A phenylalanine on a strand of the target, flanked by valines and leucines, marks this site on a DUF35 domain-containing protein from Actinomycetes. An 82-residue minibinder meets these strands and the neighboring loops mainly through its second and third helices. All structures and outcomes here come from computation, with no affinity measured.

Target sequence: MDLRPFFQVDDGRVRLLGTRCASCGTAAFPTIRVCPACGGRDHLPAGLPARGRVVSSARVSTPPAGFGEPVTVAVVTLDDGPSLFALLSADPAEPAQLAAGTPVEAVPGPVRGGAAGFVFRTAREDRAAA

Starting binder: QNLIIELIKKNLKPSSSSHSEKVKELPVQALEQQYGKVDSEDLIEDVQKNLELNLESYFGPEFKFDFKKFKKEFKKLLKKQQ

Computed backbone of the complex, before any changes:
Amino acid sequence: MDLRPFFQVDDGRVRLLGTRCASCGTAAFPTIRVCPACGGRDHLPAGLPARGRVVSSARVSTPPAGFGEPVTVAVVTLDDGPSLFALLSADPAEPAQLAAGTPVEAVPGPVRGGAAGFVFRTAREDRAAA
Amino acid sequence: QNLIIELIKKNLKPSSSSHSEKVKELPVQALEQQYGKVDSEDLIEDVQKNLELNLESYFGPEFKFDFKKFKKEFKKLLKKQQ
Repeated sequence: MDLRPFFQVDDGRVRLLGTRCASCGTAAFPTIRVCPACGGRDHLPAGLPARGRVVSSARVSTPPAGFGEPVTVAVVTLDDGPSLFALLSADPAEPAQLAAGTPVEAVPGPVRGGAAGFVFRTAREDRAAA
Repeated sequence: QNLIIELIKKNLKPSSSSHSEKVKELPVQALEQQYGKVDSEDLIEDVQKNLELNLESYFGPEFKFDFKKFKKEFKKLLKKQQ
């Protein structure tokens, strides 16, 4: 599956293409018809910052077809609220697993079959500050 | 009360490969945090899209989810809750 309809890369940063509730601003990814906070049914397209924290992760030694090496998968809760299931970066500088609560950010990277997608890595302060 | 999460757990069917229980639970965890506060049949298509995104992008054909059965059972459970 090609993930490019679900994210954009802007100045090296991933933005997830989701929605925000028009009534209360609650974010969703990829879509939602009924706002979980207020019950509203009007939603605006929104680019969500892809920064959040790990909820849980698991190392997969024998992944499905389309991966040539072990992978780590995780649940990440974005700072804006939505949670998602995603891959962690295979960069050798990154830990193989991440503890719950670890700050992470999405970067462009290959997913199953080498398709263009996004993966999460530990968040790096030097990217945000001066 | 979280009918969506209970029904997702009931309907998950690993296809041809064995994954640990934790790996199978992670997509459900993500859905619970986003959709688990609302049990409305209007969310059925959103849940389907999210499962297809998560399951197809990682598991591919090795992971099957009987969405027709899920949709039918979810609507039935919502009517009982009224």

Each candidate carries one swap in the binder and is compared with the reference, the best design up to that point.

As a result of N54L, much of the affinity for the target is predicted to be lost. The binder's Asn54, in helix 3, rests against target Phe85, whereas leucine only grazes Leu3, Phe29 and Phe85. The binder shifts, and helix 2 gives up contacts with target Ala58, Val60 and Pro64. Despite the greasy surroundings, a small, neutral amide appears to fit better.

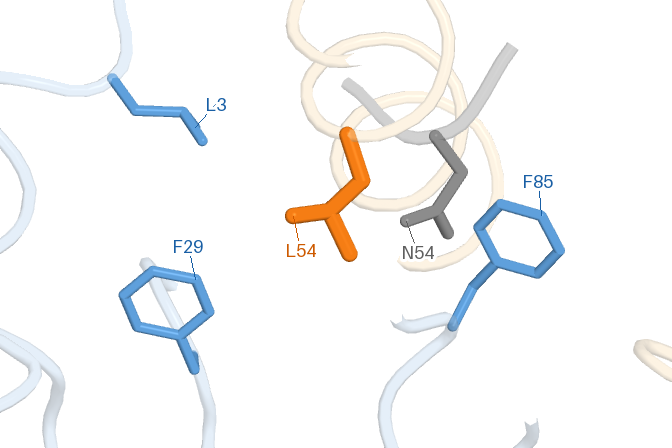
N54L beside target Leu3, Phe29 and Phe85, with the old side chain gray, the new one orange and target residues blue. These views use one predicted model apiece and draw its polar contacts as dashes; the discussion ignores those that don't recur across predictions.

Against the reference, F59Y likely wins on binding. Phe59, in the binder's helix 3, only brushes target Pro64 and Phe85, but tyrosine settles against Phe85. Binder Gln33 also trades a hydrogen bond to target Thr77 for bonds to the Gly81 and Ser83 backbone. Closer aromatic packing may explain the gain, and F59Y is carried forward.

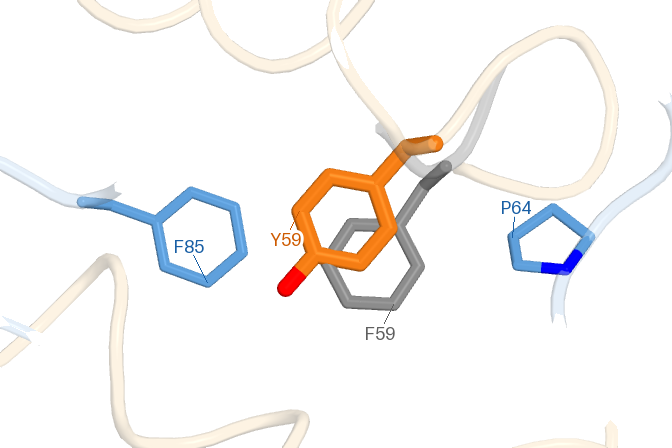
F59Y with target Pro64 and Phe85.

Swapping in P27R is expected to leave a weaker binder. Arginine lies against target Phe85, as Pro27 of helix 2 does, while binder Gln33 loses its bond to target Gly81. A long, charged side chain is probably a poor partner for this nonpolar patch.

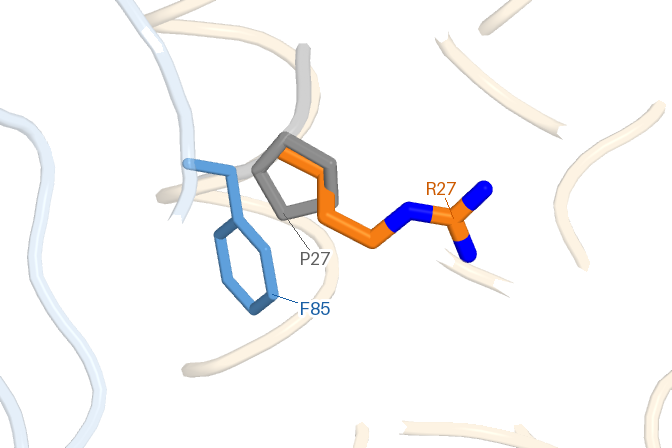
P27R with target Phe85.

The predicted outcome of N50K is a loss in target engagement. Asn50, in helix 3, hydrogen-bonds to the backbone of target Phe29 and sits against Pro30. Lysine keeps both and also reaches Ser83 and Leu84, although binder Gln34 loses a bond to the Ser83 backbone. The added reach does not pay, perhaps because this spot suits a compact, uncharged group.

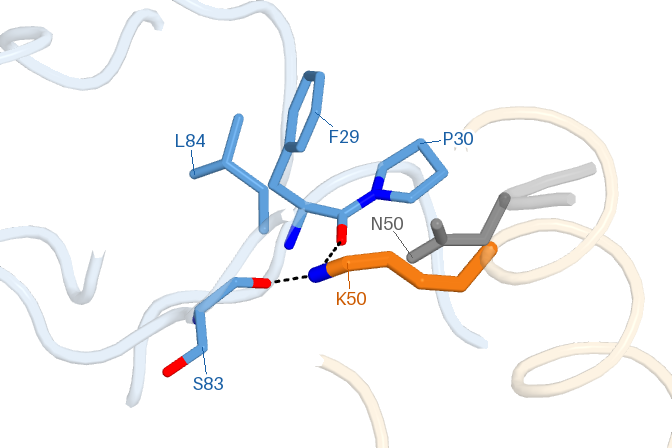
N50K among target Phe29, Pro30, Ser83 and Leu84.

There is reason to expect that L43Q makes binding much weaker. Leu43, in helix 3, covers Ile32 and Val34 on a target loop, and glutamine makes no lasting contact. Binder Gln33 also lets go of target Gly81, Pro82 and Ser83. The loop seems to need a well-fitted hydrophobic partner.

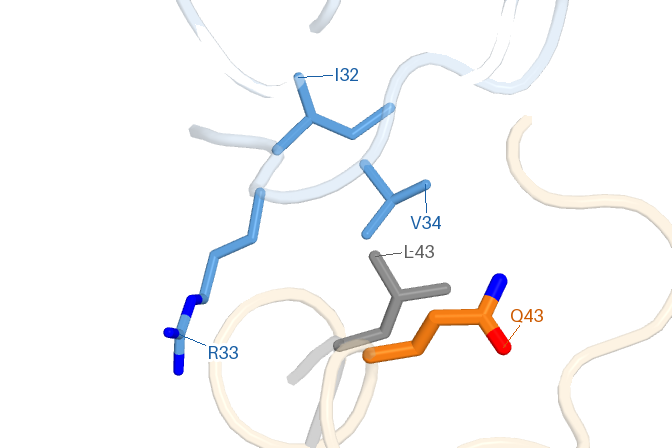
L43Q near target Ile32, Arg33 and Val34.

For the P27I variant, the predicted strength of binding grows. Isoleucine preserves proline's contact with target Phe85, binder Val23 moves onto the same ring, and binder Glu62 gains a hydrogen bond to the backbone of target Ala65. Unlike arginine, isoleucine is wholly nonpolar, and replacing proline may also steady helix 2. P27I joins F59Y in the reference.

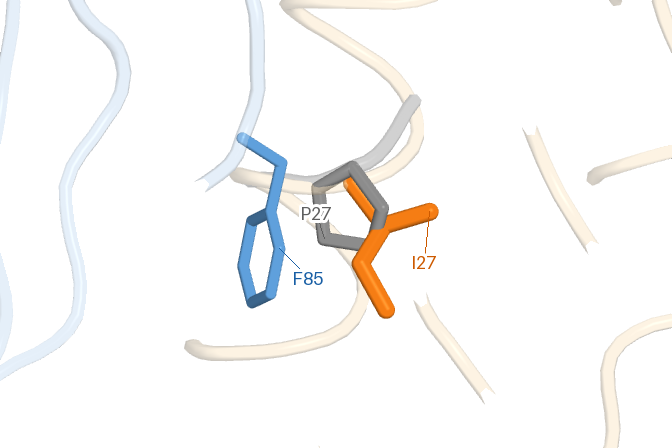
P27I with target Phe85.

As a result of K37E, computed affinity falls. Lys37, in the loop between the binder's second and third helices, skims target Pro36, and glutamate packs against it more closely. The contacts do not explain this loss, though the reversed charge may play a part.

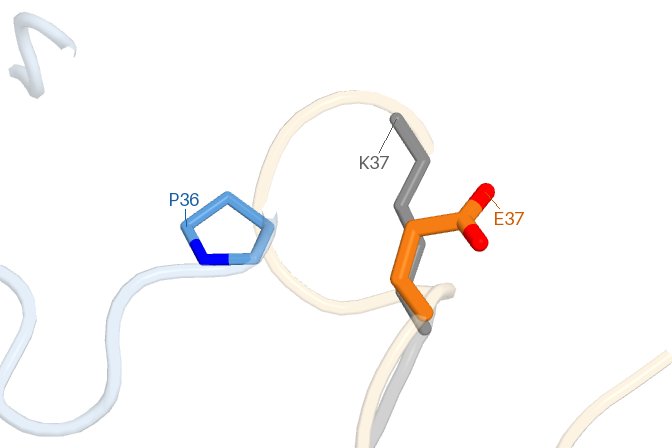
K37E with target Pro36.

Against the reference, Y35R likely loses on binding by a wide margin. Tyr35, at the end of helix 2, hydrogen-bonds to the backbone of target Thr31 and leans on Ile32. Arginine holds neither, and binder Gln33 slips from the target backbone at Gly81 and Ser83. Tyrosine's rigid ring probably supplies packing while placing its hydroxyl precisely.

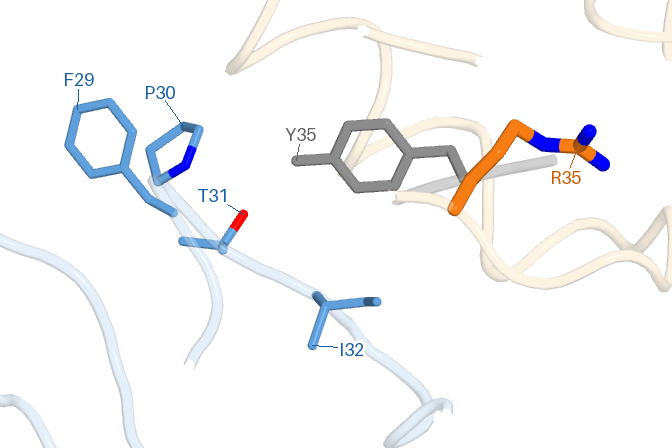
Y35R beside target Phe29, Pro30, Thr31 and Ile32.

Swapping in L43I should leave a weaker binder. Isoleucine retains leucine's contact with target Val34 but misses Ile32. The predicted penalty is smaller than for glutamine, suggesting that hydrophobicity helps but that leucine's shape is needed to span both residues.

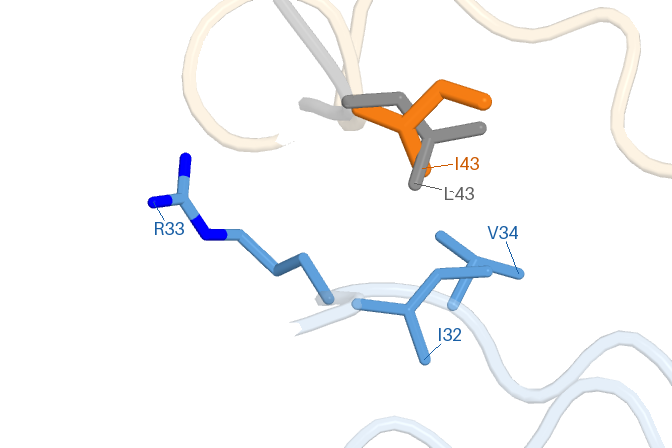
L43I near target Ile32, Arg33 and Val34.

The modelled outcome of E56D is essentially no change in engagement. Glu56, in helix 3, hydrogen-bonds to target Arg112 through its own backbone. Aspartate keeps this bond and adds a contact with target Met1. Shortening the acid thus seems harmless, and the reference keeps Glu56.

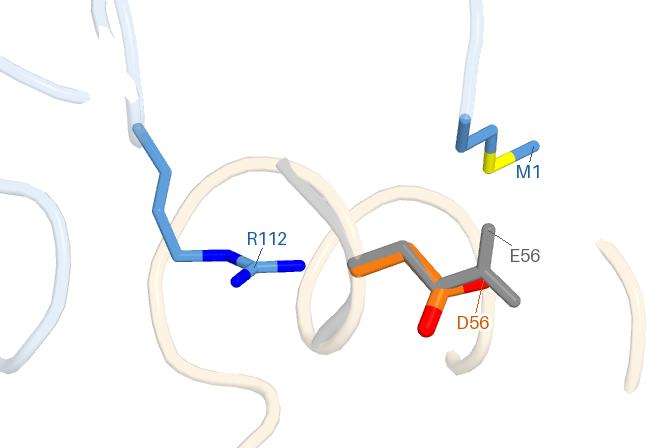
E56D with target Met1 and Arg112.

There is reason to expect that L26K weakens binding. Leu26, in helix 2, lies across target Ser57, Val73, Val75 and Phe85. Lysine gains a hydrogen bond to Ser56 but loses Val73. The new bond apparently cannot repay the cost of laying a charge on this largely hydrophobic face.

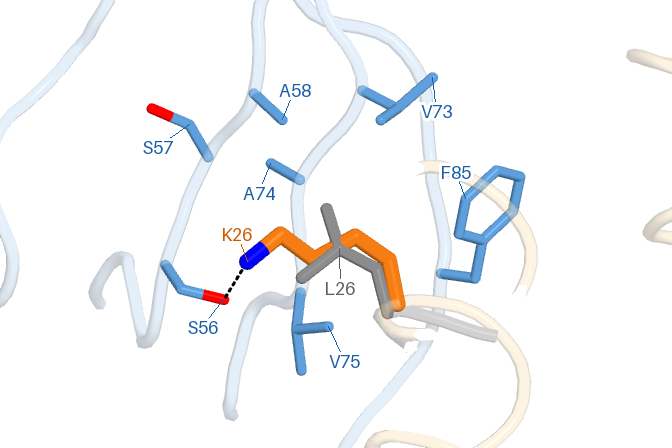
L26K over target Ser56, Ser57, Val73, Val75 and Phe85.

For the E56Y variant, predicted binding strength shrinks sharply. Tyrosine contacts target Ala115, but the backbone bond to Arg112, which both acids keep, is gone. Binder Gln33 also loses its hold on target Gly81 through Ser83. The bulky, neutral ring may pull this part of helix 3 out of position.

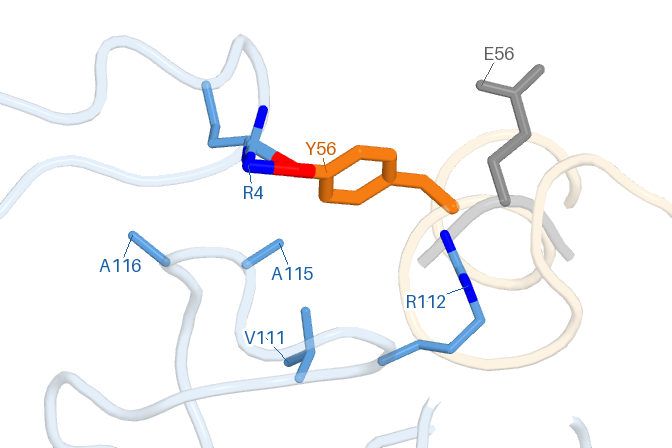
E56Y near target Val111, Arg112 and Ala115.

As a result of N50F, the binder is expected to lose affinity. Phenylalanine lacks asparagine's hydrogen bond to the backbone of target Phe29 and makes only glancing contact with Phe29, Pro30, Ser83 and Phe85. Together with the lysine result, this points to a preference for a small, neutral hydrogen-bond donor.

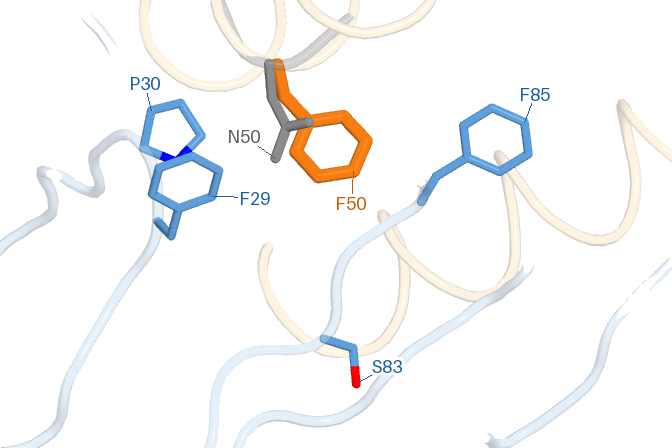
N50F among target Phe29, Pro30, Ser83 and Phe85.

Against the reference, Y35W likely loses heavily on binding. Tryptophan gives up tyrosine's bond to target Thr31 and its packing on Ile32, merely brushing Pro36. Binder Gln33 loses its bonds to the target backbone, as it does with Y35R. Aromatic character alone seems insufficient without tyrosine's size and hydroxyl.

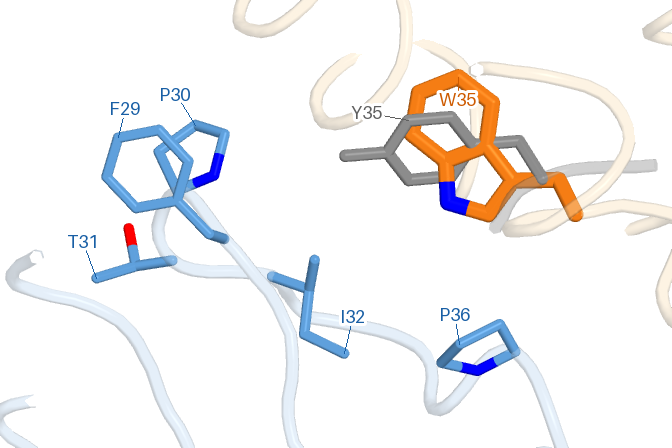
Y35W beside target Thr31, Ile32 and Pro36.

Swapping in A30V is predicted to leave a weaker binder. Valine meets target Val75, Leu84 and Phe85, just as Ala30 of helix 2 does, but binder Gln34 comes off target Pro82. The space may have room for little more than a methyl group, and valine is also less favorable in a helix.

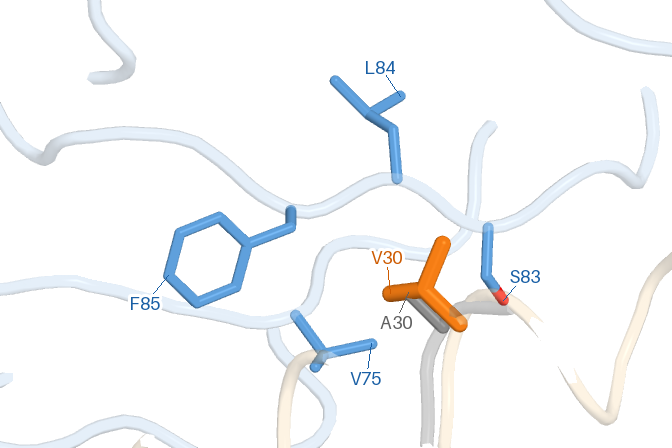
A30V against target Val75, Leu84 and Phe85.

The predicted outcome of N54E is a large loss in engagement. Glutamate stays against target Phe85, and binder Glu56 gains a salt bridge to target Arg112, but binder Asn50 loses its bond to the Phe29 backbone. A charge beside the ring is probably costly. Since leucine also fares badly, position 54 seems to require both small size and neutral polarity.

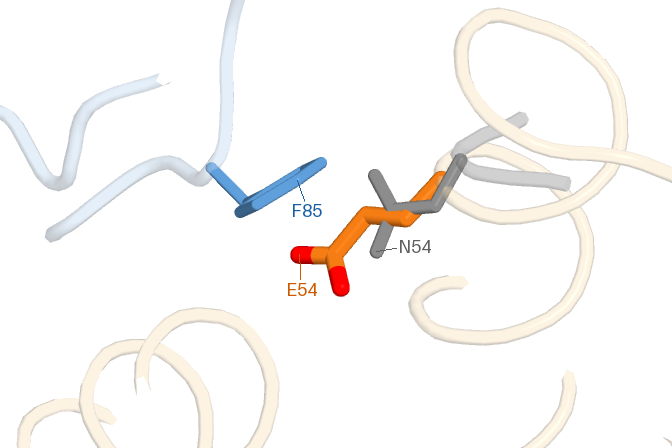
N54E with target Phe85.

The best design overall combines F59Y and P27I. It is predicted to bind far better than the starting binder, and its interface is modelled with confidence.

Final binder: QNLIIELIKKNLKPSSSSHSEKVKELIVQALEQQYGKVDSEDLIEDVQKNLELNLESYYGPEFKFDFKKFKKEFKKLLKKQQ

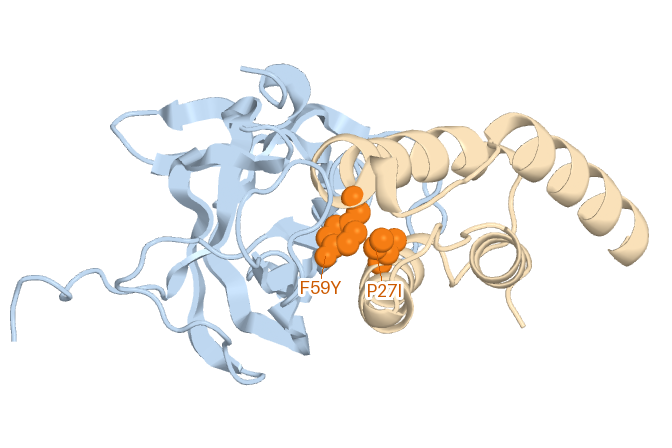
The whole final complex, with the target pale blue, the binder pale orange and the side chains that differ from the start as orange spheres.

The predictions favor a binder that surrounds target Phe85 and its neighboring strands with closely fitted, uncharged side chains: leucine at binder position 26, isoleucine at 27, a small alanine at 30 and asparagine at 54, supported by Val23 and Tyr58. Tyrosine is preferred to phenylalanine at 59, although in the final model it rests on target Pro64 rather than Phe85.

Along the target loop from Phe29 to Val34, the models favor binder Tyr35 and Asn50 for hydrogen bonds to the backbone, and Leu43 to cover both Ile32 and Val34. Either acid serves at binder position 56, near target Arg112, and lysine is preferred to glutamate at 37. The swaps to avoid are those that put charge on the hydrophobic face, add bulk at 30, 50, 54 or 56, or loosen the grip on that loop, since predicted binding falls even when such a swap makes a new contact.